Mutating an antibody Fv against Rho

The target was the RNA-binding domain of transcription termination factor Rho 1 from Ehrlichia chaffeensis.

Target sequence: AAIGGGVVEILSDGFGFLRSPEANYAASGDDVYISAGQIKKFNLRTGDIVSGEIRAPSEKERYFTLVKAHSINFTD

Starting Fv, numbered sequentially along each chain: VH: QVQLVQSGAEVKKPGASVKVSCKASGYTFTDLIIHWVRQAPGQGLEWMGYIDMEFGDTKYNEKFKGKATMTSDTSASTAYMELSSLRSDDTAVYYCARFSVLNPEDNYWGQGTTVTVSS VL: DIVMTQSPSTLSASVGDRVTITCKASQSIYRYLAWYQQKPGKAPKLLISDATYLGSGVPSRFSGSGSGTEFTLTISSLQPDDFATYFCQQKRIAPSTFGQGTKLEIK

Folding the sequences together gives this model.
Amino acid sequence: AAIGGGVVEILSDGFGFLRSPEANYAASGDDVYISAGQIKKFNLRTGDIVSGEIRAPSEKERYFTLVKAHSINFTD
Amino acid sequence: QVQLVQSGAEVKKPGASVKVSCKASGYTFTDLIIHWVRQAPGQGLEWMGYIDMEFGDTKYNEKFKGKATMTSDTSASTAYMELSSLRSDDTAVYYCARFSVLNPEDNYWGQGTTVTVSS
Amino acid sequence: DIVMTQSPSTLSASVGDRVTITCKASQSIYRYLAWYQQKPGKAPKLLISDATYLGSGVPSRFSGSGSGTEFTLTISSLQPDDFATYFCQQKRIAPSTFGQGTKLEIK
């Protein structure tokens, strides 16, 4: 499984993205989408550092998506 | 085909309450956020907040805290918004909407529910 | 709150014209901006998401550009169906906010 990570930014619509240091934590087309369900499930907040399993966008999707969080702020 | 279908128009007196419904028709949604947006007559659009249909979590625009209460019935794929202590300036069309940046095809608006508050 | 300022407020144009509508955000919203078309008595209809991505079923004469604080909606060749009111919406920072609207009228 592919692994990704970054810093969470939760947007006004309730979902979020993992921001990467390679983009200086700004928005990028390579950012990993985090669903509202994942944010709730893992109690994520803007500023959290996350790594985990990611999946490629499906046919109609525009972003990689977080599937499973392995660590949050360097703890499981 | 997916639709957001809202309850019908309401006429209310000041001081009353109203509960508007928004049903997601066509299939059962998971990971669904429903937004509420109002438009007073001849005015622009105002975001009121959202509800997560699966978990019931809400976020309110501060302007509408205490006025609006958003709830959901996940088994019926229906979101609700209740407006309390109605005043004449609550007269507006109230929309529910689905916004998705992940899948551009998952962007839908309900048809709107007109709430008229008059004595 | 992020203020979204649209210009112009009213625009008169003829069928076939190229039309440009601008939104400015009071602070950076990256690309998290949507454009909507609204006709009287109807719900808004999504035209552009994420600043540049065409919504489902939206004609290719519509395009969006910009990032950060300045955004543009362009209609390359106006059709009769395009006379409506247009709104932008920022989706980065709650509360989400809309521009005041641009009414596009037939000349």

The structures and binding effects described here may be plausible, but all were computed and none was measured.

The first candidate, heavy-chain N103D + P104Y with light-chain Y53R + R92Y, was predicted to bind worse than the start. Light-chain Y92 replaced a salt bridge to target E9 with a hydrogen bond and packing against E9 and L11. Light-chain R53 gave up a hydrogen bond to target R62 and set a positive charge beside it. Repulsion was possible, but the loss could not be pinned on any one mutation. The start remained the working design.

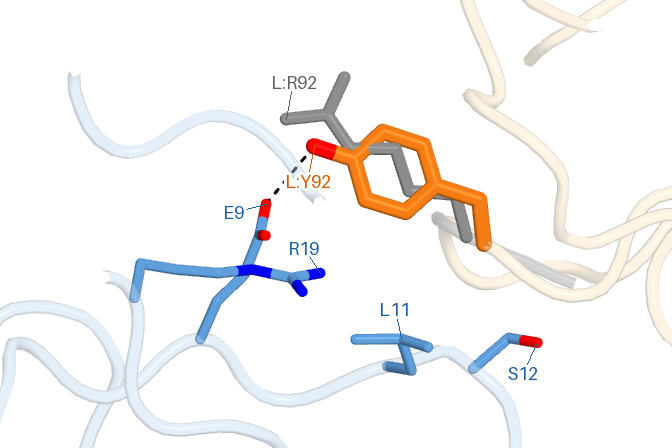
Light-chain R92Y near target E9, L11, S12 and R19, with the old side chain gray, the new one orange and target residues blue. Dashes in these pictures mark polar contacts in a single prediction; a bond that most other predictions lack is treated as absent in the text.

With heavy-chain N103W and light-chain Y53E + I93L + A94S, predicted affinity was lower. The pose shifted, and the bulky heavy-chain W103 only grazed target K60 and R62. Light-chain E53 might have been expected to pair with target R62, yet it held no lasting contact, so an opposite charge did not guarantee a salt bridge.

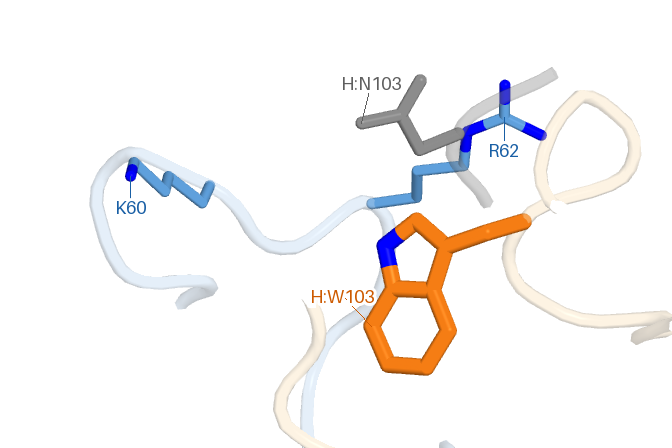
Heavy-chain N103W near target K60 and R62, with the old binder overlaid on the new pose.

Heavy-chain F55S + D57Q with light-chain Y30F + Y32L was predicted to be damaging. Light-chain Y32 had rested against target L11, F17, R19 and A27 and hydrogen-bonded to R19, whereas leucine reached only L11. Losing the broad ring and its hydroxyl was a likely cost, though heavy-chain Q57 also dropped the salt bridge to target K40.

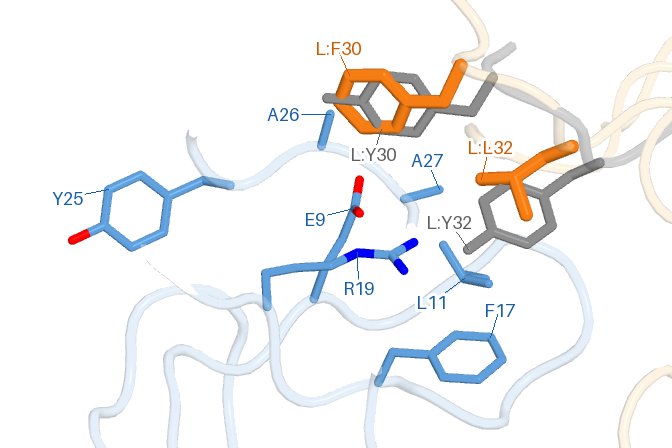
Light-chain Y30F + Y32L near target L11, F17, R19, A26 and A27.

Combining heavy-chain T58A + F99L with light-chain R31K + Y53R left predicted affinity about the same, and the working design was kept. Light-chain positions 31 and 53 lost their hydrogen bonds to target S28 and R62, which suggested that neither was essential. Heavy-chain L99 made little contact with target D13, but heavy-chain V101 picked up that residue, perhaps compensating.

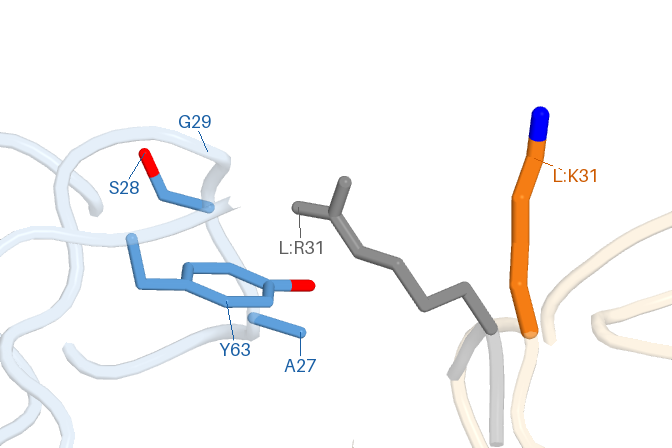
Light-chain R31K near target A27, S28, G29 and Y63.

The candidate carrying heavy-chain L102P + N103D and light-chain R31H was predicted to bind worse. Heavy-chain L102 had lain against target Y33, E61 and Y63. Proline kept the backbone hydrogen bond to target R62 but covered only Y33. In this setting, the thinner packing may have outweighed a new hydrogen bond from light-chain H31 to target Y63.

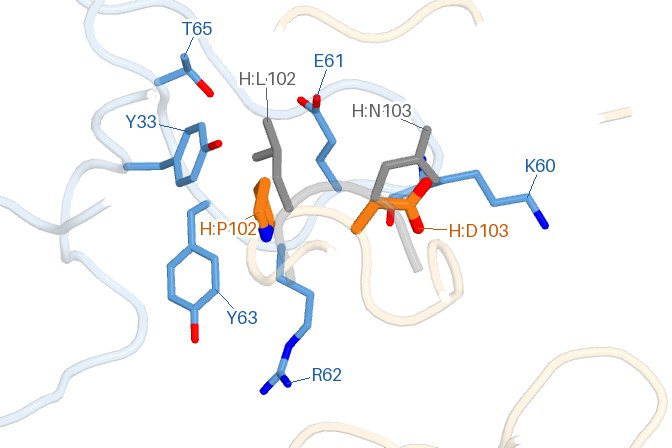
Heavy-chain L102P + N103D near target Y33, K60, E61, R62 and Y63.

Pairing heavy-chain L102P + N103D with light-chain R92Y also lowered predicted affinity. Light-chain Y92 settled against target E9 and L11, but heavy-chain P102 again covered only target Y33, and heavy-chain V101 again lost its contact with that ring. The shared heavy-chain pair was the natural suspect, although neither mutation was tested alone.

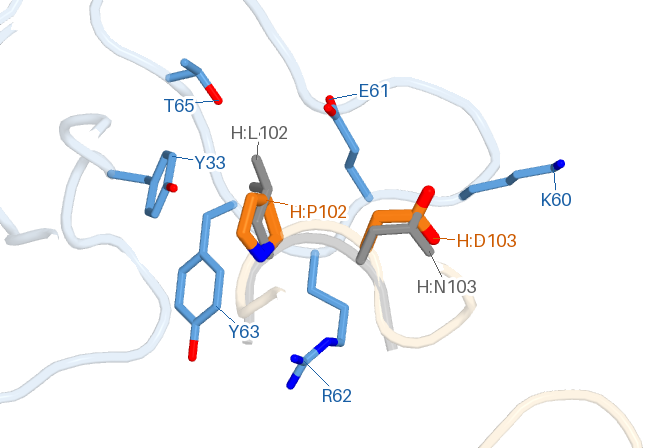
Heavy-chain L102P + N103D beside target Y33 and the K60 to Y63 loop.

For heavy-chain D31G with light-chain R31K + Y53S + I93R, predicted affinity was far lower. Hydrogen bonds to target G37, S28 and R62 disappeared, as did heavy-chain packing against target A36, K40 and D13, and light-chain R93 made only glancing contacts. Several of the same losses had been tolerated earlier, so the contacts did not fully explain the size of the drop.

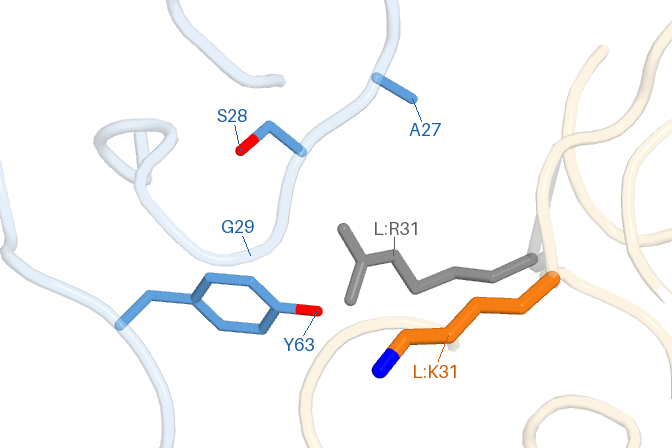
Light-chain R31K beside target A27, S28, G29 and Y63.

Heavy-chain D31G + E105D with light-chain Y30S was predicted to be tolerated, with no clear gain, so the start was still the working design. The shorter heavy-chain D105 preserved the salt bridge to target K60. Heavy-chain G31 lost the hydrogen bond to target G37, and light-chain S30 gave up most contact with target A26 and A27, so those interactions appeared dispensable.

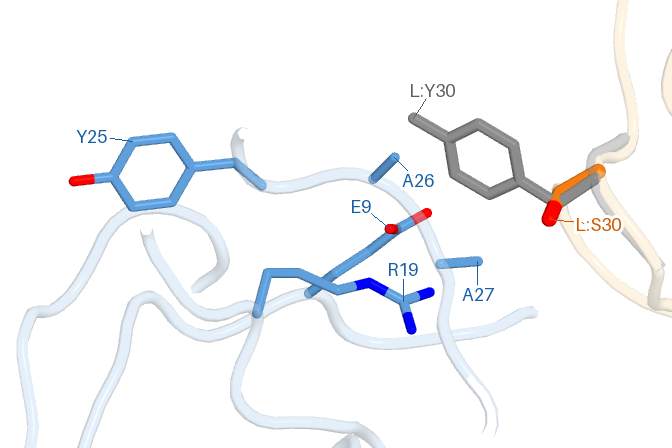
Light-chain Y30S near target R19, Y25, A26 and A27.

Heavy-chain D57S + S100N + N103D with light-chain R92Y was predicted to bind better and became the working design. Light-chain Y92 kept the backbone hydrogen bond to target S12 and exchanged the E9 salt bridge for a hydrogen bond and packing. A neutral ring may suit a patch where target R19 lies near E9. However, heavy-chain S57 lost the salt bridge to target K40, heavy-chain N100 had no stable contact, and the other two mutations had appeared in losing candidates. The contacts therefore left the gain largely unexplained.

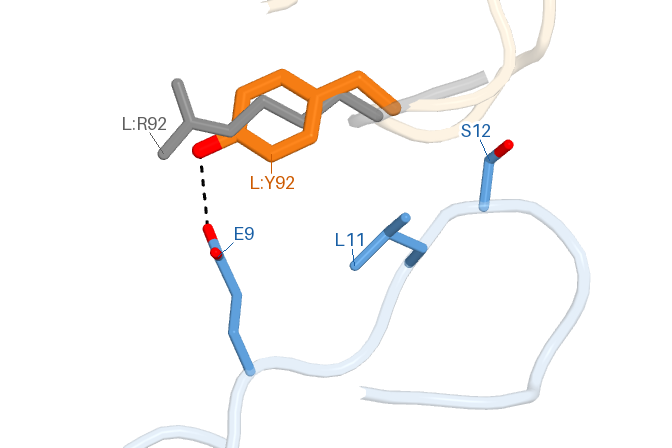
Light-chain R92Y near target E9, L11 and S12.

On that background, heavy-chain F55D with light-chain Y30F + D50E + A94E was predicted to be damaging. Heavy-chain D55 traded aromatic packing against target K40 for a salt bridge, and light-chain E50 retained its links to target R62 and Y63. Light-chain F30 and E94 loosened from target A27 and S12. Exposed salt bridges compete with water, so the added charge may not have repaid the lost packing.

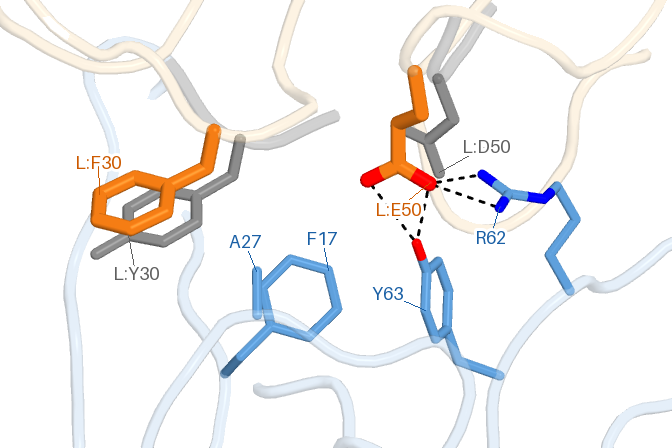
Light-chain D50E + Y30F near target F17, A27, R62 and Y63.

The candidate with heavy-chain F99H + E105Q and light-chain Q90R + Y92S was predicted to bind far worse. No reliable pose emerged, so its contacts could not be read. In the working design, heavy-chain F99 and E105 had engaged target D13 and K60, and light-chain Y92 had held target E9. Disturbing these sites together may have been too much.

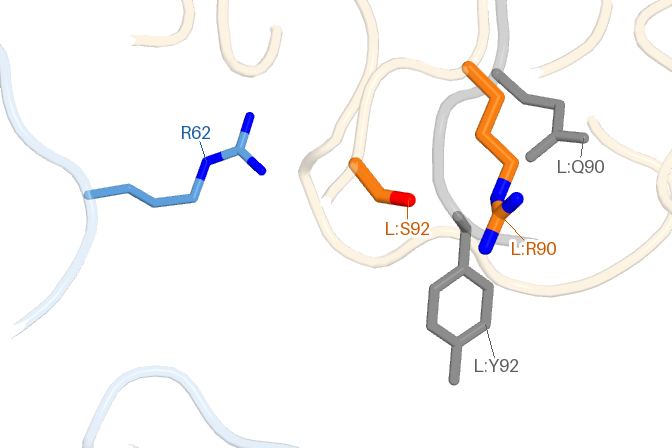
Light-chain Y92S + Q90R with target R62, the old binder overlaid on the new pose.

Heavy-chain D103S with light-chain T52S + Y92R + I93R gave lower predicted affinity. Restoring light-chain R92 recovered the salt bridge to target E9 but placed a positive charge near target R19, while light-chain R93 merely brushed the surface. This fitted a preference for tyrosine at light-chain 92 without proving it.

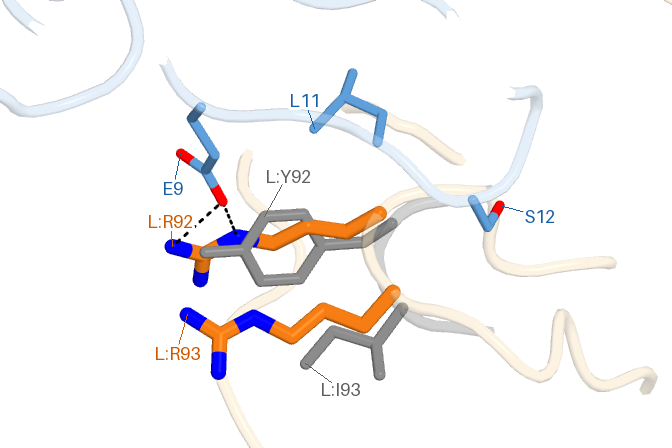
Light-chain Y92R + I93R near target E9, L11 and S12.

With heavy-chain L102P + P104Y and light-chain Y53R, predicted affinity was slightly higher, and this became the working design. Heavy-chain P102 now lost the backbone hydrogen bond to target R62 but lay against target F15, F17, Y33 and Y63, the kind of aromatic surface that suits a proline ring. Heavy-chain D103 took up a hydrogen bond to the R62 backbone, and heavy-chain Y104 hydrogen-bonded to target E61. Light-chain R53 sat against target R62 despite their like charges. Each mutation had featured in a losing candidate, so the small gain probably depended on how the whole loop was seated.

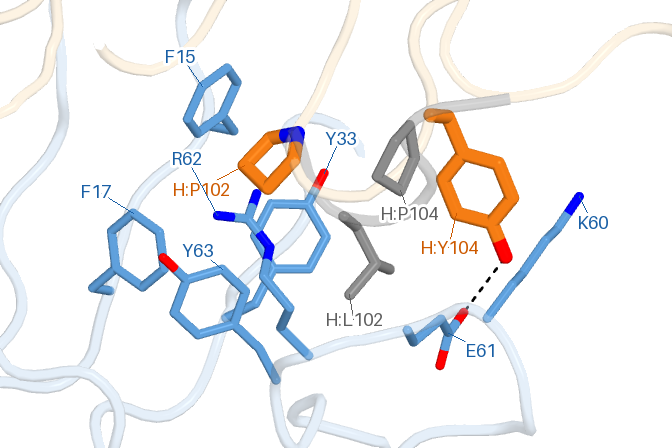
Heavy-chain L102P + P104Y near target F15, F17, Y33, E61, R62 and Y63.

Adding heavy-chain I33M + D52I and light-chain L33V made no appreciable difference to predicted affinity, and the candidate was set aside. Heavy-chain M33 met target A36 as isoleucine had, and heavy-chain I52 joined it there. Light-chain position 33 had no stable target contact before or after.

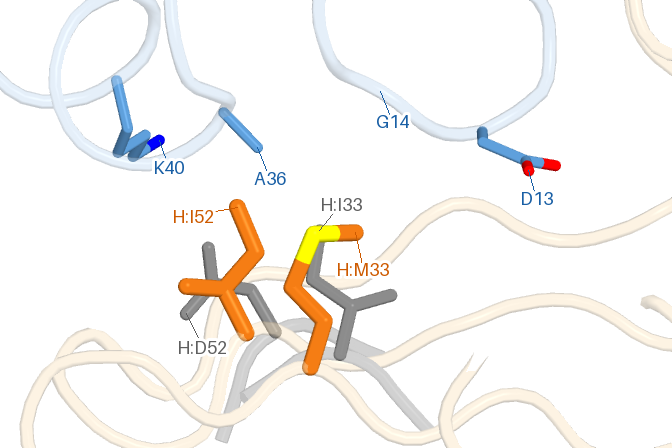
Heavy-chain I33M + D52I near target D13, G14, A36 and K40.

Heavy-chain D52I + T58I + V101I with light-chain R31H was predicted to be advantageous and was carried forward. Heavy-chain I101 kept valine's contact with target F15, possibly filling the space better, and light-chain K91 gained packing against target D13. Heavy-chain I52 and light-chain H31 only skimmed the target, and heavy-chain I58 made no lasting contact. These modest changes did not single out a cause.

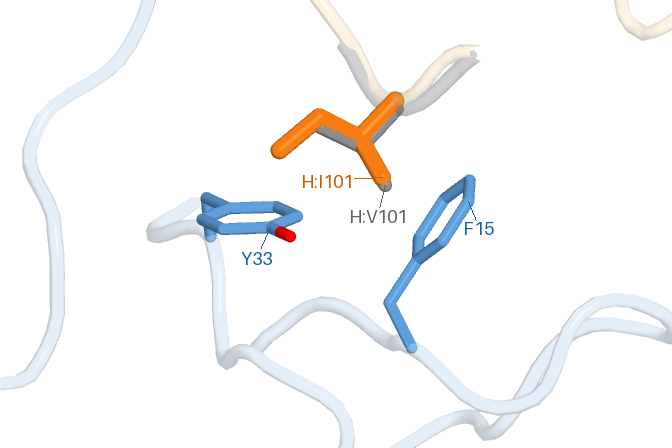
Heavy-chain V101I near target F15 and Y33.

That candidate was the best overall and was predicted to bind far better than the start. It carried heavy-chain D52I + D57S + T58I + S100N + V101I + L102P + N103D + P104Y and light-chain R31H + Y53R + R92Y.

Final sequence: VH: QVQLVQSGAEVKKPGASVKVSCKASGYTFTDLIIHWVRQAPGQGLEWMGYIIMEFGSIKYNEKFKGKATMTSDTSASTAYMELSSLRSDDTAVYYCARFNIPDYEDNYWGQGTTVTVSS VL: DIVMTQSPSTLSASVGDRVTITCKASQSIYHYLAWYQQKPGKAPKLLISDATRLGSGVPSRFSGSGSGTEFTLTISSLQPDDFATYFCQQKYIAPSTFGQGTKLEIK

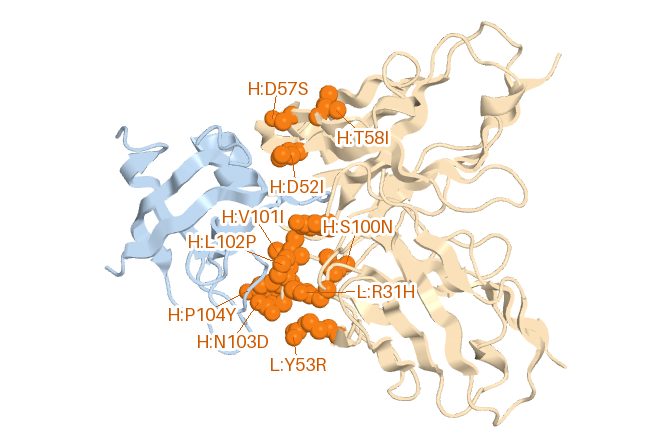
The final complex, with the target pale blue, the binder pale orange and side chains that differ from the start as orange spheres.

Taken together, the predictions favored a heavy-chain CDR3 with nonpolar side chains at 101 and 102 against target F15, Y33 and Y63, followed by aspartate at 103 and tyrosine at 104 to engage target K60 to R62. On the light chain, they favored tyrosine at 32 for target L11, F17 and R19, and tyrosine at 92 for target E9 and L11. Light-chain D50 and K91 supplied opposite charges for target R62 and D13. Heavy-chain H35 and Y50 also flanked D13, and the ring of heavy-chain F55 covered target G37 and K40.

The predictions disfavored combinations that shrank light-chain Y32 or Y92, replaced heavy-chain F55 with a small polar residue, or put arginine at light-chain 90 or 93. Proline at heavy-chain 102 was favored only alongside other changes, including tyrosine at 104. Since every candidate carried several mutations, these preferences apply more securely to the combinations than to any single residue.